The target, a pyruvate:ferredoxin oxidoreductase core domain-containing protein: MKKIKEVGKEFGKIFGRKYNIIEKYRTDDADFVFVTTGAMSTTVKEAVNYLREKNKKVGLLRLRNYRPFPEKDIQKALENSKKIAVIDNNIAPGFGGIIYPEVRSALYDDKALISDFIVGLGGTRTGLKTFLEIYQKMSKDKKSKKYWLL

The starting design, an 84-residue minibinder: SKYEEFKKLVREEAKENDMKRAEVEFYQDEDGNYVLIVEIEDEDGNVFFFKETFPKEDEDELFEKATEVFEKEFGEFLEARRNQ

A model of the two together, with the target as the first chain:
């Protein structure tokens, strides 16, 4: 039972990098964290950098391998966050990329404001402005909501 | 005004679909461009959010386009949340 885990750790050390279930970007001191699963990470990192230059404590948590869903890793990464914006993609029913229910379940007793932002793939461009708007919306919100950003 | 007609359309569509609230904002930003915001929320906390920035040219053309986009996208919002 332990053999597979320990081989994986040794393999990671040998190649000088660690295979992560999640990727954290500036989350340790963040009040506000974006959560993503997709290729949008670069654009979200630009938004984080922009907001950090404005003295906003913003971070990004990217889910790299989320099957099985990494509940404990998410709980630990987000334990001190006050606002969590989950970025979901919903081009069509059954397409995939919806993680809000599982994030909400993992953080079920967390007092953070956790909202879902459904952004378009393939039909609607998602850029830097999108993530700045998400930040602004959640800065004003008092309750968790689900947004369709169109 | 074309803005008042658009606002009335949005509010009527929200009422017909039993939405909890509907808000419409229209203003000029620091660069003089027009900004139009539509936000509609249902009883379950599902929010339709539409924000567009337009050059400071023709206000009437702006609202004709905004009406077309709103009717299409709000219809898709109603369909999509039904499938969630």
């Amino acid at each position: 039972m332990k053999k597979i885990k320990e081989v994986g750790k040794e393999f990671g050390k040998i190649f000088g990098r660690k295979y992560n279930i999640i990727e954290k970007y500036r989350t340790d001191d963040a009040d506000f964290v974006f959560v993503t699963t997709g290729a949008m990470s670069t654009t979200v990192k630009e938004a984080v950098n922009y907001l950090r230059e404005k003295n906003k404590k913003v971070g990004l948590l990217r889910l790299r391998n989320y099957r099985p869903f990494p509940e404990k890793d998410i709980q630990k990464a987000l334990e001190n966050s006050k606002k969590i914006a989950v970025i979901d993609n919903n081009i069509a029913p059954g397409f995939g990329g919806i993680i809000y229910p599982e994030v909400r379940s993992a953080l079920y007793d967390d007092k953070a404001l956790i909202s879902d932002f459904i952004v378009g793939l393939g039909g609607t461009r998602t850029g830097l402005k999108t993530f700045l708007e998400i930040y602004q919306k959640m800065s004003k919100d008092k309750k968790s909501k689900k947004y369709w950003l169109l | 005004s074309k803005y008042e007609e658009f606002k009335k359309l949005v509010r009527e569509e929200a009422k017909e679909n039993d939405m909890k609230r509907a808000e419409v904002e229209f203003y000029q930003d620091e660069d003089g461009n027009y900004v139009l915001i539509v936000e509609i929320e249902d009883e379950d906390g599902n929010v339709f959010f539409f924000k567009e920035t337009f050059p400071k040219e023709d206000e009437d053309e702006l609202f004709e386009k905004a009406t077309e986009v709103f009717e299409k996208e709000f219809g898709e919002f109603l369909e999509a949340r039904r499938n969630q």

The site centred on a target strand running from K145 to L149. Binder strand 3 paired with it, with backbone hydrogen bonds from G45, V47 and F49 extending along target K146, W148 and L150. On one side, binder F48 and helix 2 covered target W148 and L150. On the other, binder E39 and K51 formed salt bridges with K137 and E133 of a target helix. Throughout, residues numbered above 84 belong to the target.

All structures and outcomes here were computed, so they are plausible predictions that no experiment has checked.

## Candidate 1: position 77

With F77W, in helix 2, computed binding went down sharply. F77 had rested against target W148, but the variant could not be placed reliably, leaving no contacts to explain the loss. The starting design remained the incumbent.

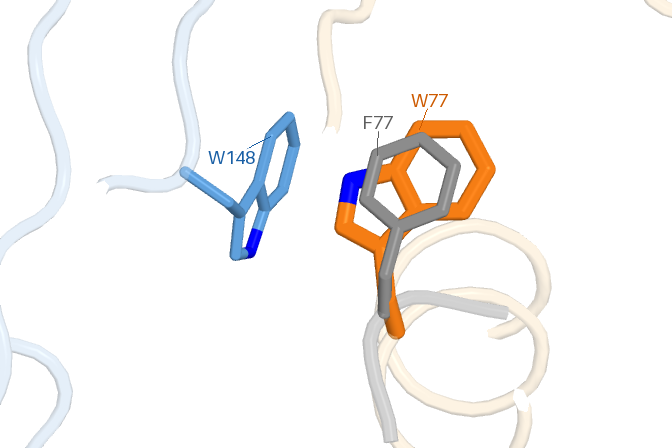
F77W beside target W148, with the old side chain in gray, the new one in orange and the target in blue. In every panel, a dashed line is a polar contact in that particular model; the text follows the consensus of the predictions, so the two can differ.

## Candidate 2: positions 49, 51 and 73

F49L/K51Y/E73Y was predicted to bind better and became the incumbent. On strand 3, L49 kept the backbone pairing while exchanging contact with target E133 for Y147, and Y51 lay against E133 in place of the salt bridge. On helix 2, Y73 reached beyond target L150 to the loop residues L121, G122 and T124.

Binder F50 and E76 also gained contacts, while E41 and G45 lost theirs. Broader packing may have outweighed the lost polar bonds, though no single change could be credited.

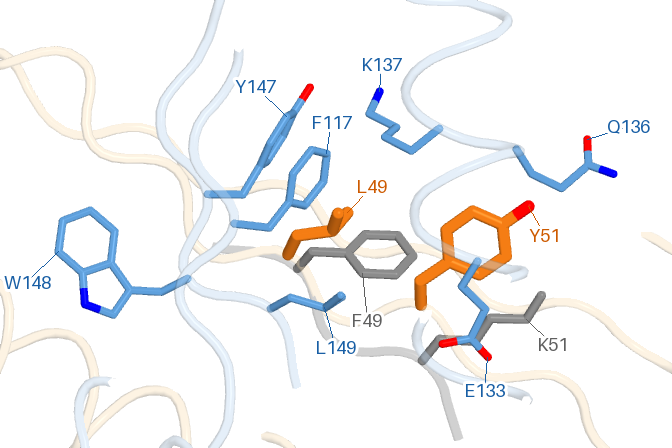
F49L and K51Y among target residues including E133, K137, Y147 and L149.

## Candidate 3: position 77

When F77W was made on the new incumbent, predicted affinity rose, and the change was kept. Like the phenylalanine, W77 leaned on target W148, but with a larger aromatic surface. Since the same change had failed earlier, its value apparently depended on the intervening changes, perhaps on Y73 one helical turn away.

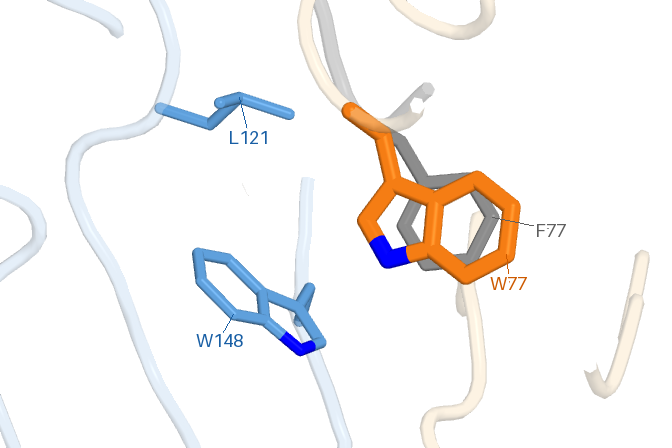
F77W with target L121 and W148.

## Candidate 4: positions 50 and 81

Under F50L/R81A the modelled interface deteriorated greatly, and the incumbent stood. L50 still met target L150, but shortening R81 removed its contact with W148. The binder shifted, parting Y73 from target T124 and Q84 from W148. Reduced cover of W148 may have contributed, although neither change was tested alone.

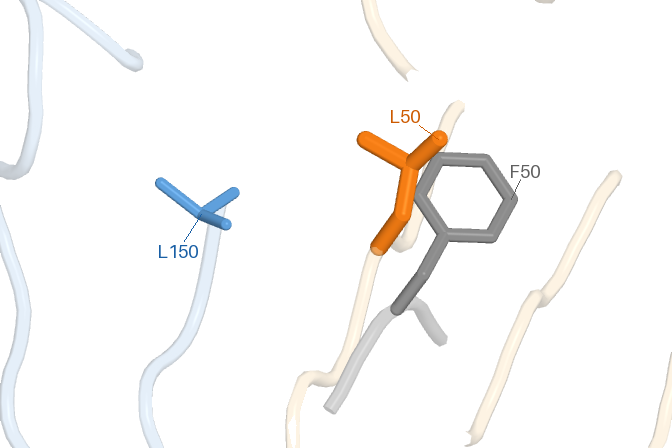
F50L next to target L150.

## Candidate 5: positions 50, 73 and 81

F50L/Y73K/R81L left computed binding about level and was not adopted. L50 and L81 only grazed target L150 and W148, respectively, and K73 held L150 but released G122 and T124. New contacts may have compensated: binder E25 formed a salt bridge with K140, N46 hydrogen-bonded to W148, and W77 reached L150. Leucine at position 50 was thus tolerable in some company.

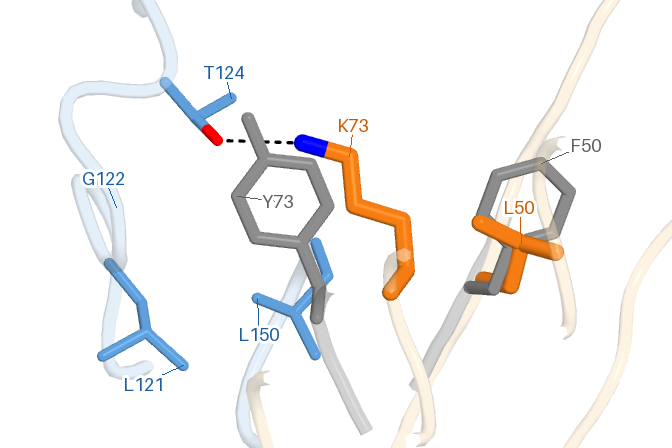
Y73K and F50L with target L121, G122, T124 and L150.

## Candidate 6: positions 50 and 69

With F50I/V69E the modelled interface improved, and both changes were carried forward. I50 touched target L150 as F50 had, position 69 stayed at the fringe of that leucine, and binder E52 lost its salt bridge to K129. These contacts did not explain the gain. Isoleucine's β-branched side chain generally suits a strand, which is one possible contribution.

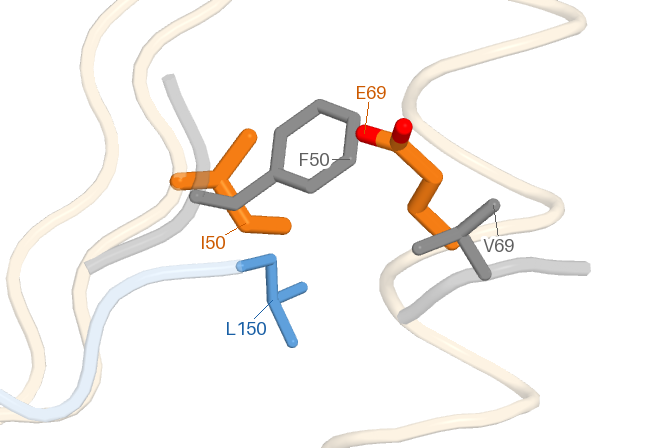
F50I and V69E near target L150.

## Candidate 7: position 76

After E76K, predicted affinity was essentially unchanged, so the incumbent kept E76. Either side chain merely brushed target L121 and G122. Tolerance of a charge reversal suggested that this helix 2 position made little electrostatic contribution.

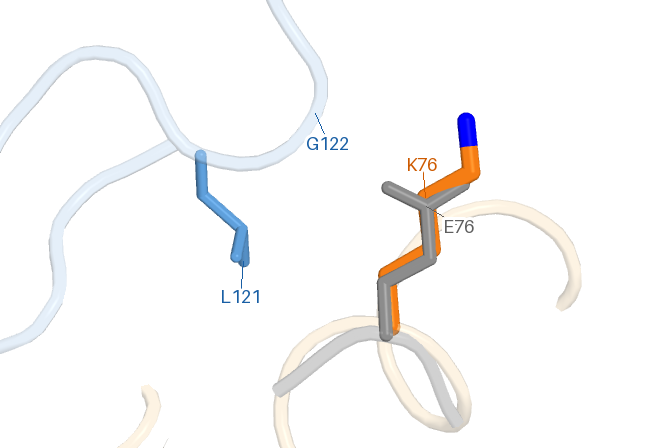
E76K beside target L121 and G122.

## Candidate 8: position 50

I50M was predicted to bind far worse and was discarded. Isoleucine had sat against target L150, whereas methionine found no lasting contact. Binder Y51 also lost its packing against K137, which E39 now took up. The flexible, unbranched chain probably filled the space beside L150 less well, despite being similarly hydrophobic.

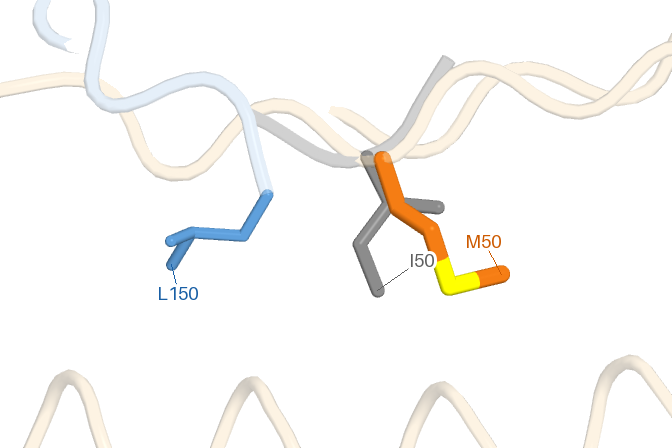
I50M alongside target L150.

## Candidate 9: positions 21, 39 and 48

R21F/E39N/F48Y sent computed binding steeply down, leaving the incumbent in place. Binder R21 had lain near the like charge of target K145, E39 had formed salt bridges with K137 and K145, and F48 had covered L150. No dependable arrangement emerged for the variant. Losing the acid between the lysines was a plausible cost, but could not be separated from the other changes.

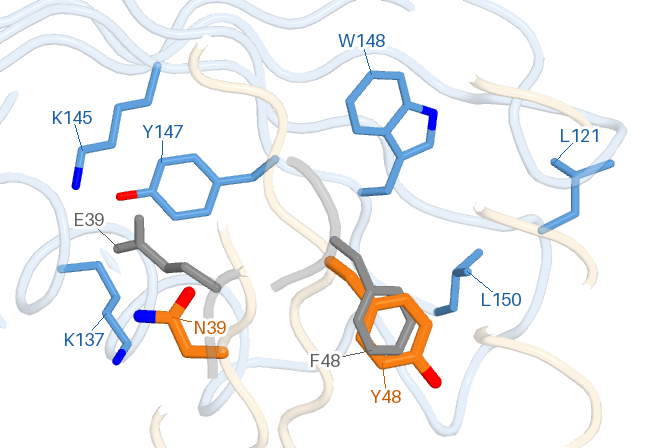
E39N and F48Y amid target residues including K137, K145, W148 and L150.

## Candidate 10: positions 48, 49 and 51

For F48G/L49F/Y51A, predicted affinity fell a long way, and nothing was retained. The original side chains had engaged both flanks of the site: F48 against target L150, L49 against K137, Y147 and L149, and Y51 against E133 and K137. The variant's position was uncertain. Glycine and alanine presumably removed much of that packing, and glycine may also have loosened the pairing strand.

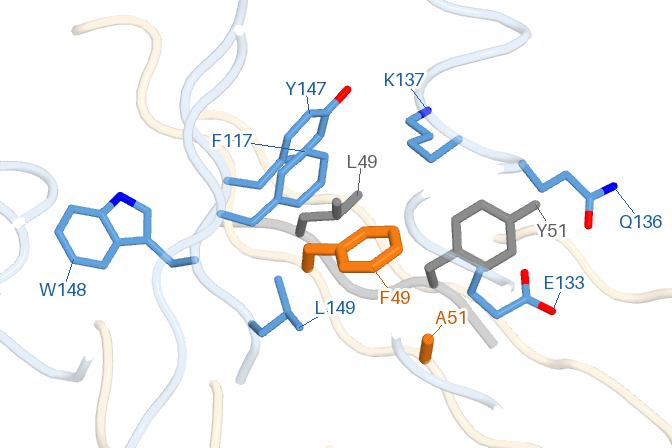
L49F and Y51A with target residues including E133, K137, Y147 and L149.

## Candidate 11: positions 21 and 48

R21E/F48R was predicted to bind much worse than the incumbent and was set aside. An acid at position 21 could in principle have eased repulsion from target K145, while arginine put a charge where F48 had met the nonpolar L150. The latter seemed the likelier liability, but the model gave no trustworthy complex to confirm it.

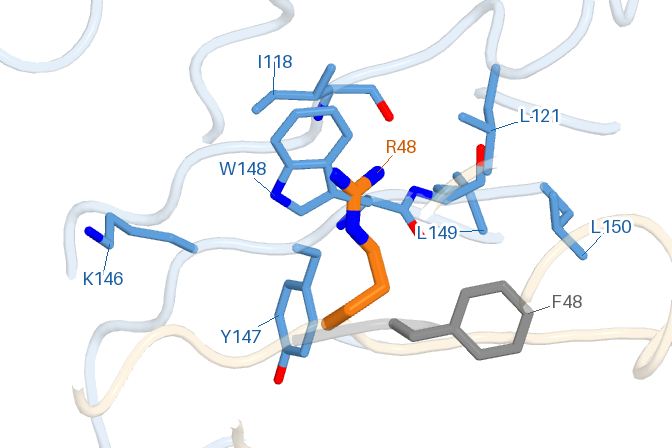
F48R, with the variant overlaid on the earlier design's pose, near target L121, W148 and L150.

## Candidate 12: positions 37, 48 and 81

Computed binding went down with I37E/F48Y/R81Y, and the incumbent held. On strand 2, E37 turned a marginal contact into salt bridges with target K137 and K140, and Y48 still met L150. However, binder Y81 and A80 no longer held W148, and Y73 left G122. The added charge pairs apparently did not make up for the poorer fit of helix 2.

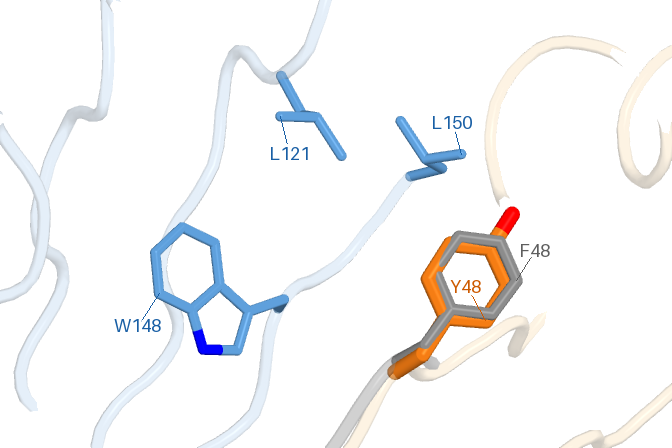
F48Y with target L121, W148 and L150.

## Candidate 13: positions 21, 47 and 48

R21W/V47I/F48M made the modelled interface deteriorate severely and was dropped. W21 removed the like charge near target K145 but made no stable contact. I47 preserved the backbone pairing and added packing against K145, and M48 stayed on L150. The losses lay elsewhere, between binder I50 and L150, Y73 and G122, and R81 and W148, suggesting that the changes disturbed their neighbours.

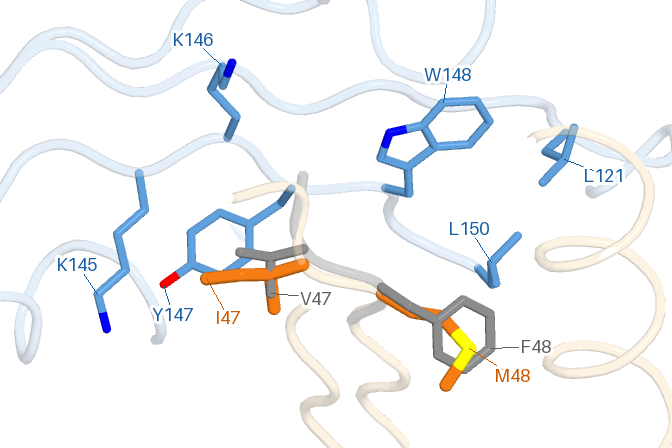
V47I and F48M along target K145 to W148, with L121 and L150.

## Candidate 14: positions 27, 37 and 73

With Y27E/I37K/Y73H, predicted affinity fell heavily, and the incumbent was retained. Positions 27 and 37 had only skimmed target K140 and K137; now E27 had no steady partner and K37 hardly reached E133. H73 kept L150 but gave up G122 and T124. As the binder moved, I50 left L150 and Y51 left K137. Candidate 5 had shed the same loop contacts without net cost, so the wider displacement may have mattered more.

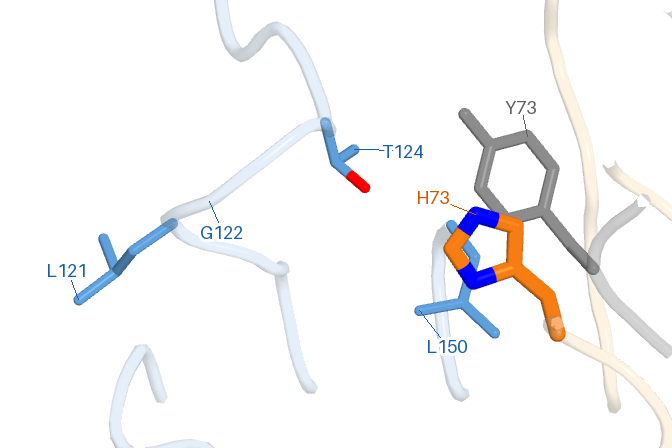
Y73H beside target L121, G122, T124 and L150.

## Candidate 15: positions 39, 49 and 81

E39D/L49M/R81L was predicted to bind worse and was not kept. The shorter D39 paired with target K137 but no longer with K145, and L81 scarcely reached W148. M49 preserved the leucine's contacts and added E133. The binder also shifted, breaking the backbone hydrogen bond from T53 to target K129. Reduced reach at positions 39 and 81 was a possible cause, although R81L had been tolerated in candidate 5.

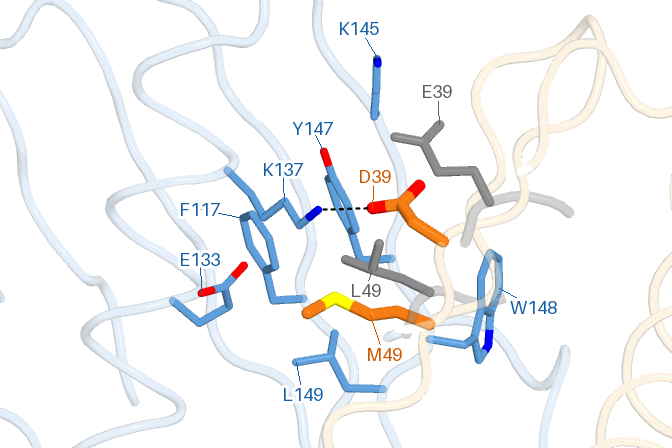
L49M and E39D among target residues including E133, K137, K145 and Y147.

## Candidate 16: positions 48, 76 and 80

Following F48L/E76M/A80F, computed binding went far down, and the incumbent stayed. L48 remained on target L150 and M76 was still peripheral, while the bulky F80 met P93 and L121 instead of W148. Binder I50, Y51 and T53 lost contacts with L150, K137 and K129, respectively. New packing by the helix may have come at the strand's expense.

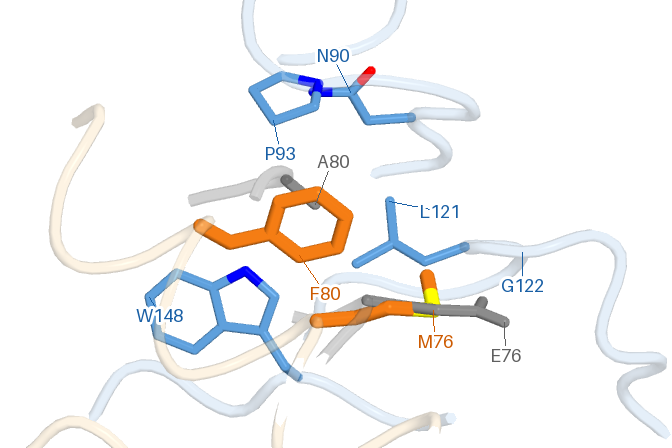
A80F and E76M with target N90, P93, L121, G122 and W148.

## The resulting design and the target's preferences

The best design was candidate 6, which carried F49L/F50I/K51Y/V69E/E73Y/F77W. It had a confidently modelled interface and was predicted to bind far better than the start.

Its sequence: SKYEEFKKLVREEAKENDMKRAEVEFYQDEDGNYVLIVEIEDEDGNVFLIYETFPKEDEDELFEKATEEFEKYFGEWLEARRNQ

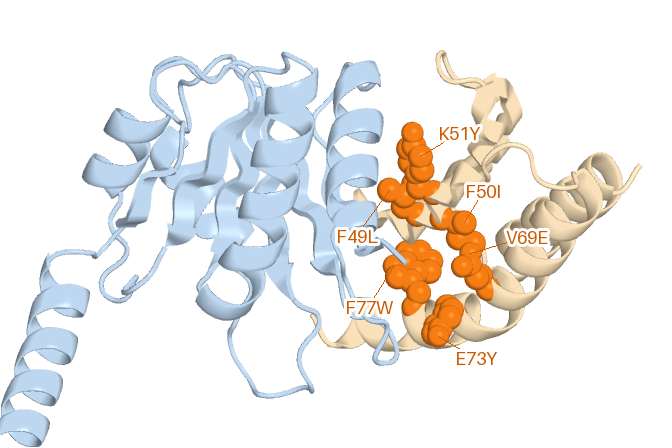
The whole final complex, with the target in pale blue, the binder in pale orange and side chains that differ from the start as orange spheres.

The predictions favored a binder strand paired through V47 and L49 to the backbone of target K146, W148 and L150, with close packing on both faces. On one face, binder L49 and Y51 lay against the target helix, beside an E39 long enough to reach both K137 and K145. On the other, aromatic F48, β-branched I50 and aromatic Y73 surrounded target L150. Binder W77, a small A80, a long R81 and Q84 covered W148, with the tryptophan helping only after positions 49, 51 and 73 had changed. Position 76 accepted either charge.

The predictions disfavored methionine at position 50 and every candidate that replaced F48, although that residue was never changed alone. Combinations that shortened E39 or enlarged A80 also fared poorly, and extra salt bridges did not rescue candidates that lost packing across the site.